The target is an HPt (histidine phosphotransfer) domain-containing protein from the bacterium Spirosoma. Its binding site is mostly helical, with nonpolar and aromatic side chains lying among charged ones.

Target sequence: MTNVARELRVTGAGGGDPTERYQLLDIQFLTELYGDDKEYAACMLETFVDSVLPEFAVIHEQIQAQRWADVHPAIHKLRPTVLMVGLTHLEASLILLESLLFKQDQADRINAIWQDFYTTLQSQHPLLEAEWQRYLTTPNL

The binder is a nanobody with three binding loops, CDR1 to CDR3, and is numbered sequentially along its chain.

Starting sequence: DVQLQASGGGSVQAGGSLRLSCVASQNISDMFIVGWYRQVPGSQRERVALIIFDKARAAGSVEGRFTISRDNAKNSIYLQMNNLKPEDSAVYYCRAIASGDYWGQGTQVTVSS

Predicted structure:
Amino acid sequence: MTNVARELRVTGAGGGDPTERYQLLDIQFLTELYGDDKEYAACMLETFVDSVLPEFAVIHEQIQAQRWADVHPAIHKLRPTVLMVGLTHLEASLILLESLLFKQDQADRINAIWQDFYTTLQSQHPLLEAEWQRYLTTPNL
Amino acid sequence: DVQLQASGGGSVQAGGSLRLSCVASQNISDMFIVGWYRQVPGSQRERVALIIFDKARAAGSVEGRFTISRDNAKNSIYLQMNNLKPEDSAVYYCRAIASGDYWGQGTQVTVSS
């Protein structure tokens, strides 16, 4: 049952299922969070692009410079921001990074996980923009 | 883990006011997303109001009547409910999203005609 439910949720069961149109966004979470308020959702997506993404670029520079004391509070602050735009699949990486920043001698693991996260976020940007546009213009189920 | 304790519910006549409080067991300045939801038995939980960043938004059904706020110094989230109507009767739940997605136990609001 769990595997079938997951499979149907991720892959869709057939034509006409609006969830088939979304590869990256957690539409169930966005709908639960925003309801029908697409104007508020649009405001939050704009805030993410204008304010949050530049802070991830700052964290990138801080990690390259190994300024761990600056990195930890920044990761802690920004971790939930991926949820506000439906990127719930990325939260686990940020949770793991935060836990590693409490430990000594984790620089190689921190760098590897951060690079994968940051590269993924950058590479997925065009698809994310398309899915956000679709979400904002499509009525909820 | 974060524990959320909701309180302030009760019985009031239509047109009245109530203020709900939700106290968190930890510092809530890190709780990026906070809100209030409500549920009538047999129905799905309904969003009432949210704060994401510093931007508050009430659901259309309560816009102009309900106001969400937070006080990080008191680790508290509030819902001021004015001009209450019988259809506002429900169990109200606070929610906070930080290291996890946490819910309070709920507080009953009953509005009589």

All structures and binding effects described here are computed, not measured.

At the start, CDR2 lies against target Y34, Y40, M44 and M84, CDR1 meets target H76 and P80, and binder arginines reach the target's acidic E32, D37 and E39. Each variant mutates the binder in the best design so far.

## Variant 1

D30F, F53I, R95W and I97R replace residues that hydrogen-bond to target H76 (D30), pack against target T47, V52, T81 and M84 (F53), form a salt bridge with target E32 (R95) and touch target F29 (I97). These mutations greatly weaken predicted binding. No reliable pose emerges, so the cause cannot be located.

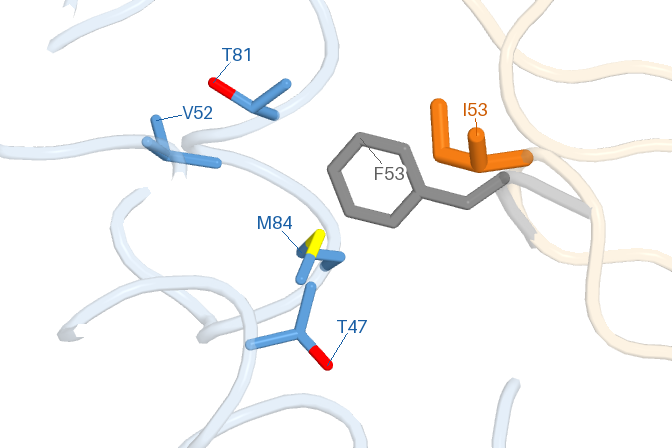
F53I near target T47, V52, T81 and M84, with the variant laid onto the earlier pose (old side chain gray, new orange, target blue). Only one of the repeated predictions is pictured each time, with dashes for its possible hydrogen bonds; the text counts only contacts that most of the models share.

## Variant 2

F32V alters a contact with target P80, T81 and M84, while L50R, I52L and K55Y alter CDR2 residues around target Y40. For this binder, the set is predicted to hinder binding severely. The pose is uncertain, though a charge placed against nonpolar target L33 by L50R is one plausible cost.

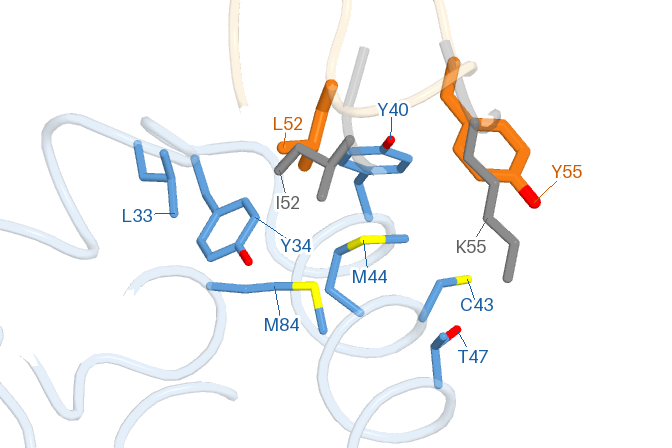
I52L and K55Y near target Y34, Y40 and M44.

## Variant 3

D30T and F53V change the partners of target H76 and the patch around target V52, and S99Y enlarges a residue grazing target R79. Once they are made, the modelled interaction is badly undermined. Binder Y99 gains hydrogen bonds to target H76, R79 and E98, but T30 has no stable contact and V53 only brushes target M84. The losses apparently outweigh the gains.

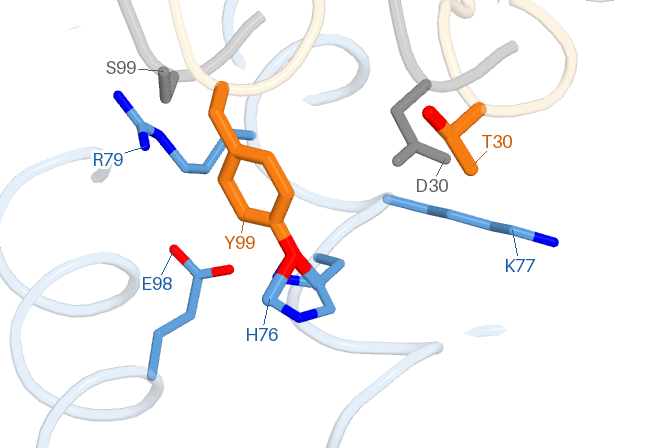
S99Y and D30T near target H76, R79 and E98.

## Variant 4

R57H replaces the arginine that lies on target Y40 and pairs with target D37 and E39. I51L and S99G change light contacts with target Y40 and R79. The computed verdict is much reduced binding. The pose shifts, binder H57 moves to target C43, and L51 and G99 make no lasting contact. The arginine may have helped hold CDR2 in place.

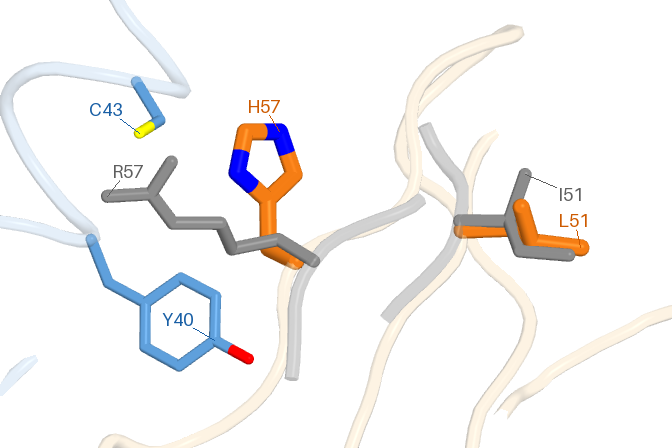
R57H and I51L near target Y40 and C43, with the old binder laid onto the new pose.

## Variant 5

Here R95T is examined alone, at the CDR3 residue paired with target E32. Predicted binding is diminished by it. Short, neutral threonine makes no stable contact, and a new hydrogen bond from binder Y37 to the backbone of target E32 does not compensate. The salt bridge therefore seems to matter.

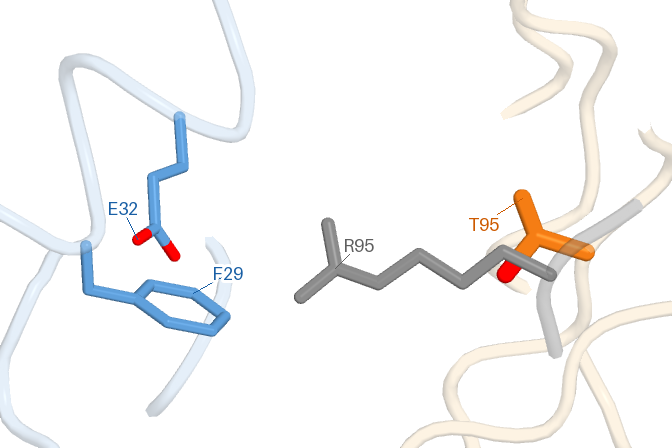
R95T near target F29 and E32.

## Variant 6

M31A changes a residue with no stable contact, F32V shrinks the side chain on target P80, T81 and M84, and K55I replaces a lysine lying on target C43 and M44. The binder with these mutations is predicted to outbind the starting design, and becomes the best design so far.

Binder V32 keeps only target P80. Binder I55 retains the backbone hydrogen bond to target Y40 and packs against Y40 and M44, a surface that plausibly suits an uncharged side chain. Binder S99 gains a backbone hydrogen bond to target R79, while binder R47 and R57 each lose a salt bridge. No single mutation can be credited.

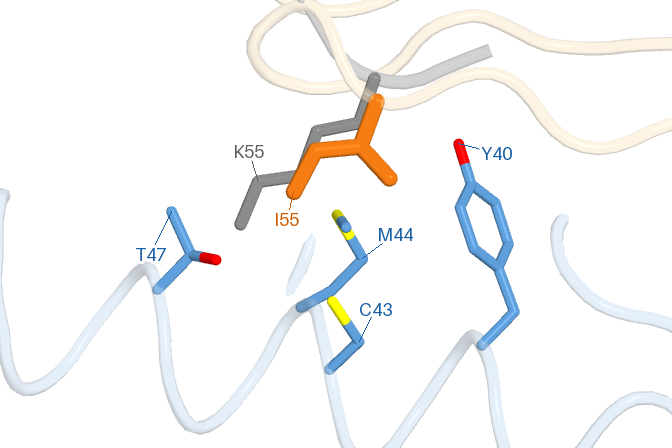
K55I near target Y40, C43 and M44.

## Variant 7

V32L lengthens the CDR1 side chain on target P80. This mutation leaves predicted binding about as it is, and valine stays. Leucine also reaches target T81, but binder F53 loses that contact and binder I52 loses target M84, suggesting that packing is merely redistributed.

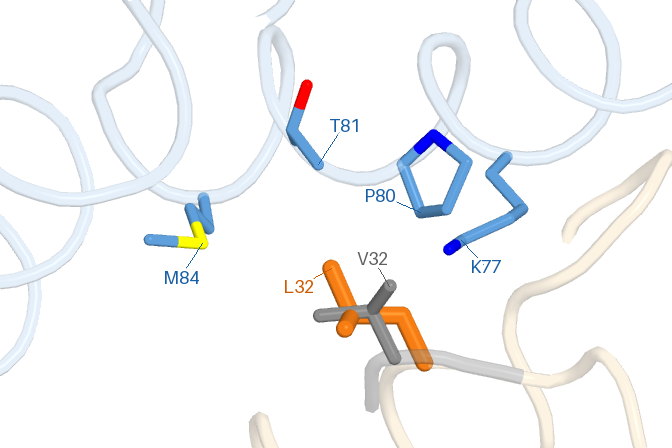
V32L near target P80, T81 and M84.

## Variant 8

V32S, I55L and R57K change residues on target P80, on target Y40 and M44, and on target D37 and Y40, respectively. For this binder, they are expected to hinder binding greatly. Binder S32 still meets target P80, but L55 makes only slight contact, and K57 keeps target Y40 without the salt bridge. Both backbone hydrogen bonds to Y40 disappear, so shape probably matters here as well as charge.

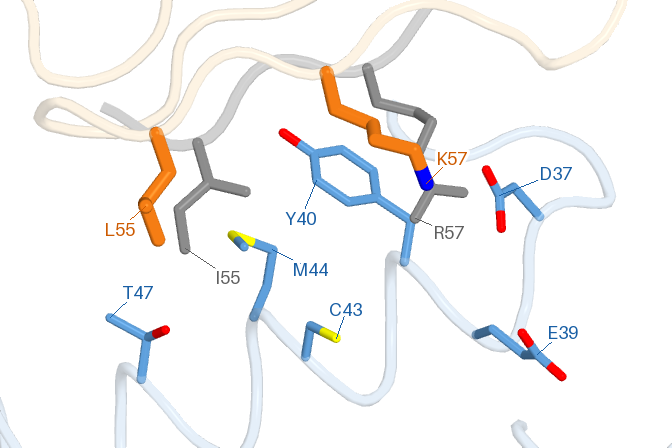
I55L and R57K near target D37, Y40 and M44.

## Variant 9

V32I enlarges the contact with target P80, R95H replaces the partner of target E32, and I52F puts a ring where isoleucine sits among target L33, Y34, Y40, M44 and M84. Once they are made, the predicted interaction is severely undermined. No dependable pose results. Crowding at binder position 52 and loss of the salt bridge are both possible causes.

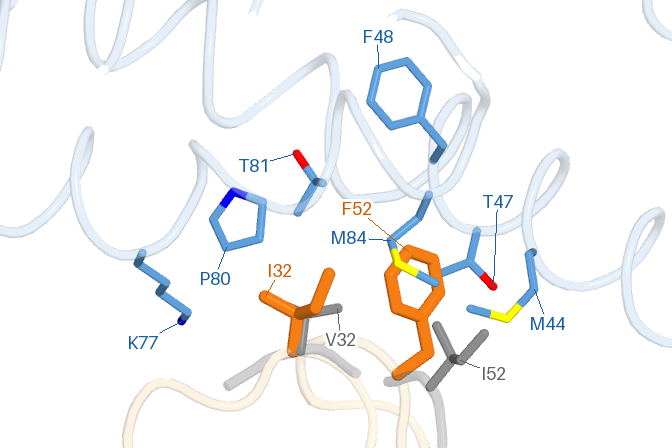
I52F and V32I near target M44, P80 and M84.

## Variant 10

D30Y replaces the hydrogen-bond partner of target H76, I55L changes the side chain on target Y40 and M44, and R57N replaces the partner of target D37. The predicted verdict is sharply reduced binding. Binder Y30 and N57 still touch target H76 and Y40, but without the former hydrogen bond and salt bridge, and L55 packs only on target M44. Simple contact seems a poor substitute for polar pairing.

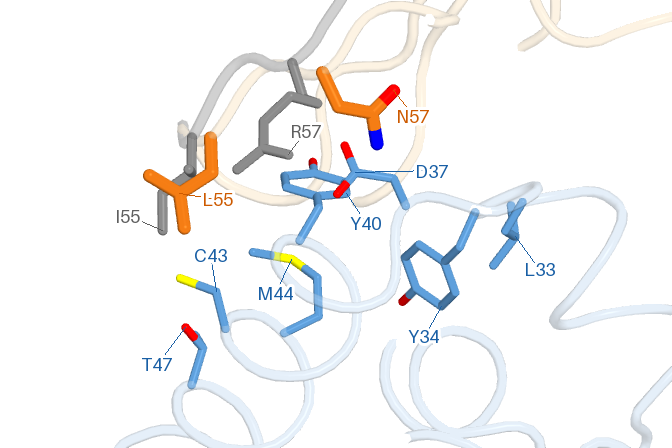
I55L and R57N near target D37, Y40 and M44.

## Variant 11

Here I55K, R57H, R95D and S99E are examined, at residues contacting target M44, D37, E32 and R79, respectively. Modelled binding is greatly diminished by them. In a shifted pose, binder K55 pairs with target D50, H57 meets target C43 and T47, and E99 touches target H76. Binder D95 has no stable contact, perhaps because target E32 repels it, and packing on target L33 is lost.

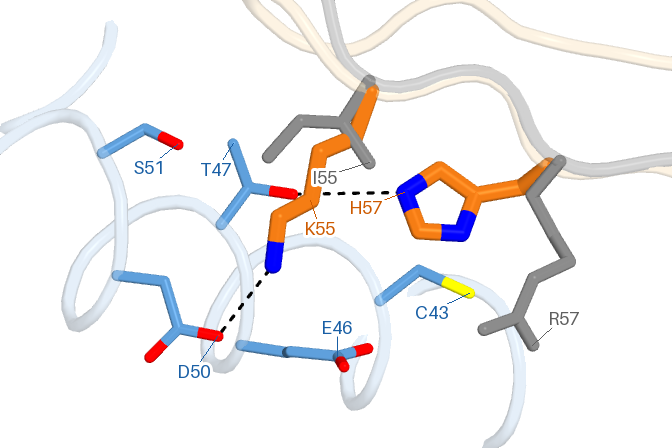
I55K and R57H near target C43, T47 and D50, with the old binder laid onto the new pose.

## Variant 12

D30N removes the charge beside target H76. I97A and A98M resize CDR3 residues that lightly touch the surface around target P80. The binder with these mutations is predicted to fall far below the best design so far. Without a trustworthy pose, contacts cannot explain why.

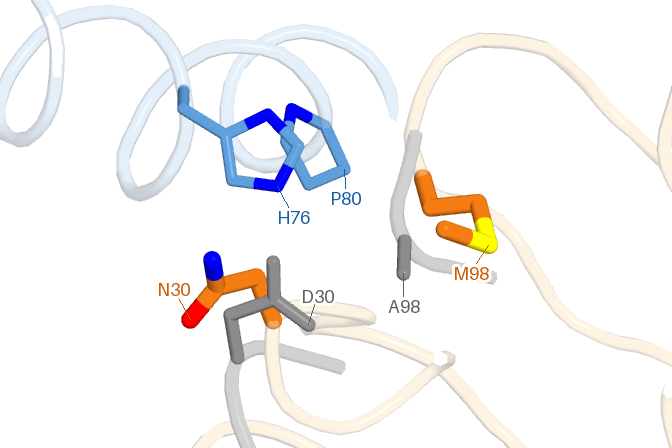
D30N and A98M near target H76 and P80.

## Variant 13

F53Y adds a hydroxyl to the ring lying on target T47, V52, T81 and M84. This mutation strengthens predicted binding and is carried forward. Tyrosine keeps most of the packing, adds target S51 and hydrogen-bonds to target E55, while binder R57 regains its salt bridge to target E39. A ring with a polar tip appears to suit this nonpolar patch with a polar rim.

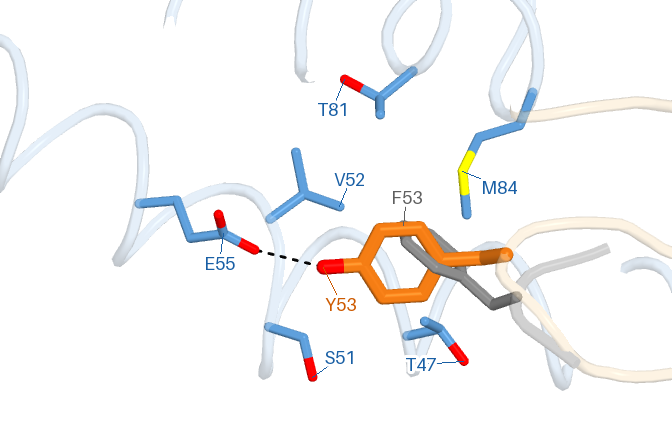
F53Y near target T47, S51, V52 and E55.

## Variant 14

G100S adds a small side chain at a CDR3 position with no stable target contact. For this binder, it is predicted to be roughly binding-neutral, and glycine stays. Serine makes no lasting contact either, which probably explains the indifference.

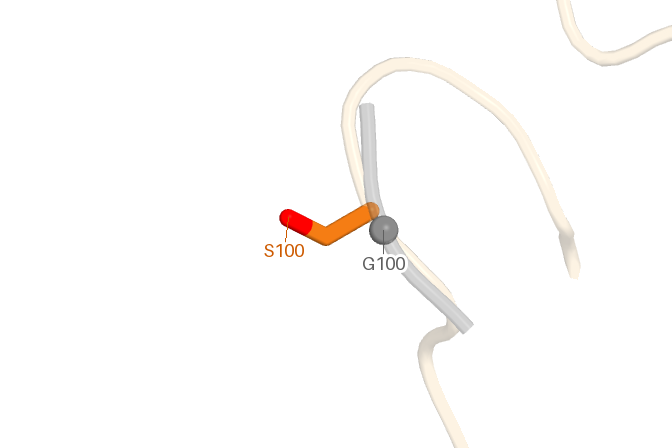
G100S, with no target residue close enough to draw.

## Variant 15

I52A shrinks the residue among target L33, Y34, Y40, M44 and M84. It comes with D54G, at a position without stable contact, and A56L and A58Y, where alanines graze target Y40 and D37. Once they are made, the predicted interaction is strengthened, and all four are kept.

Binder A52 retains target Y40 and M44, including the backbone hydrogen bond. G54, L56 and Y58 make little or no contact. Binder L50 now reaches target Y34, and framework Y37 hydrogen-bonds to the backbone of target L33, though binder R47 lets go of Y34. The loop may settle better, but the mutations' contributions cannot be separated.

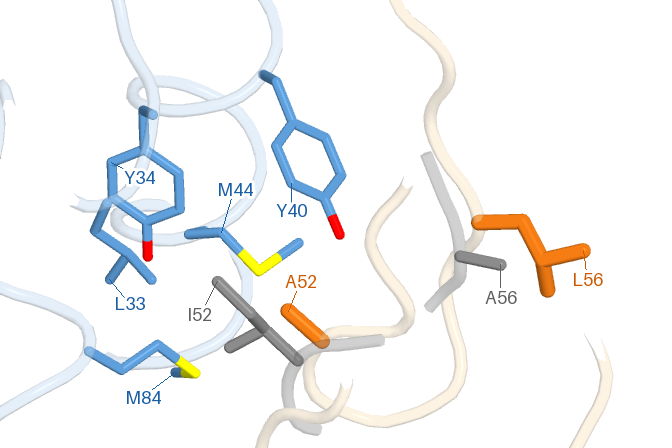
I52A and A56L near target Y34, Y40 and M44.

## Variant 16

D30E lengthens the partner of target H76, L56R changes a residue grazing target Y40, and R57H replaces the partner of target D37 and E39. The computed verdict is much reduced binding. Binder E30 touches target H76 without a hydrogen bond, R56 remains peripheral, and H57 offers target D37 a hydrogen bond in place of the salt bridges. Both aspartate's length and arginine's charge may matter.

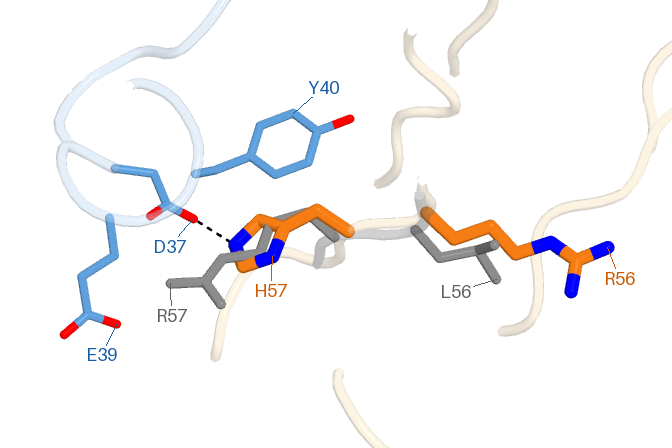
R57H and L56R near target D37, E39 and Y40.

## Variant 17

Here D30G, R57Y and R95H are examined, replacing the partners of target H76, of target D37 and E39, and of target E32. Predicted binding is greatly diminished by them. No convincing pose is found, plausibly because these polar anchors are removed together.

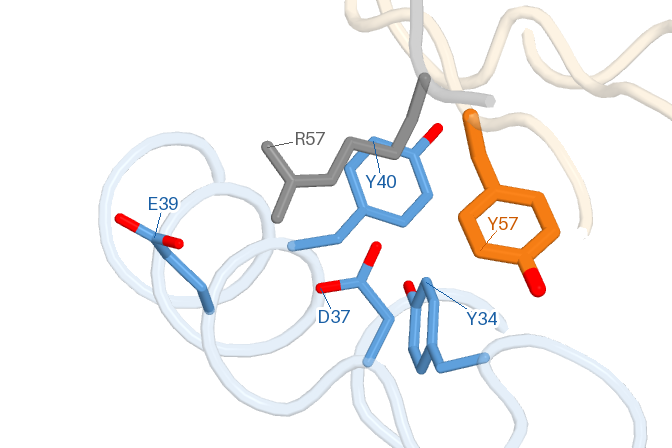
R57Y near target Y34, D37, E39 and Y40.

## Variant 18

R57I and R95I make the partners of target D37, E39 and E32 nonpolar, and I97V trims a residue grazing target F29 and P80. The binder with these mutations is predicted to underperform the best design so far by a wide margin. It takes a different pose, with I57 on target L33 and Y34, I95 lacking stable contact and V97 brushing target H76. The salt bridges probably help set its orientation.

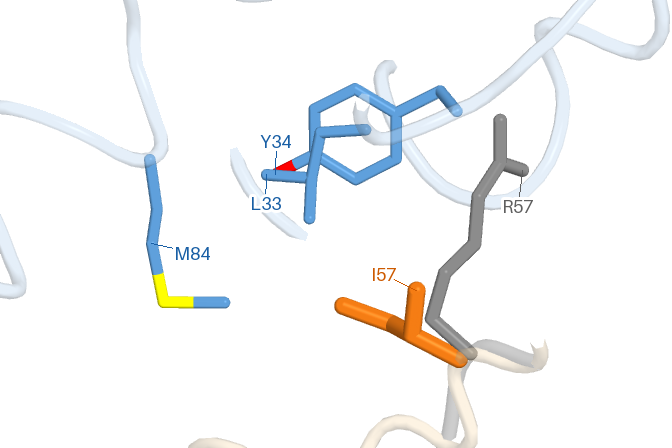
R57I near target L33, Y34 and M84, with the old binder laid onto the new pose.

## What the target asks of a binder

The best design overall is variant 15, carrying M31A, F32V, I52A, F53Y, D54G, K55I, A56L and A58Y. It has a confidently modelled interface and is predicted to bind far better than the starting design.

Final sequence: DVQLQASGGGSVQAGGSLRLSCVASQNISDAVIVGWYRQVPGSQRERVALIAYGILRYAGSVEGRFTISRDNAKNSIYLQMNNLKPEDSAVYYCRAIASGDYWGQGTQVTVSS

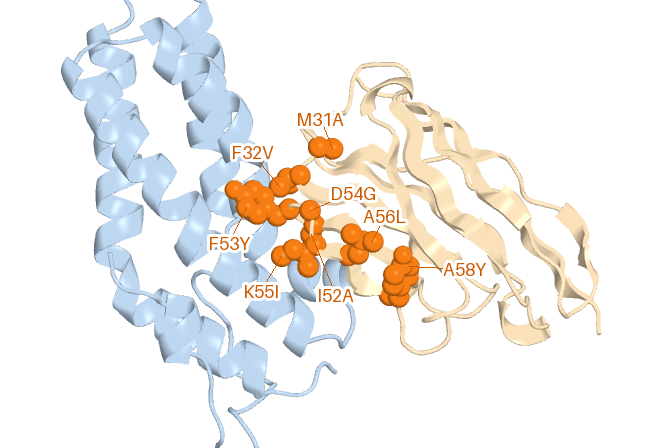
The final complex, with target pale blue, binder pale orange and side chains that differ from the start as orange spheres.

The predictions favor a largely nonpolar CDR2 face, with binder L50, a small A52 and I55 covering target L33, Y34, Y40 and M44, and backbone hydrogen bonds from positions 52 and 55 to target Y40. They favor tyrosine at binder position 53, against target T47, S51 and V52, although its hydrogen bond to target E55 is not seen in the final model. Valine or leucine serves at binder position 32, on target P80.

Around this core, they favor binder R95 for target E32, R57 for target D37 and E39, and D30 for target H76. Only R95 is tested alone, but every variant changing R57 or D30 fares far worse. The changes to avoid are those that give up these polar pairings, even for similar side chains, and, more tentatively, those that put a small aliphatic residue at binder position 53 or a bulky ring at 52.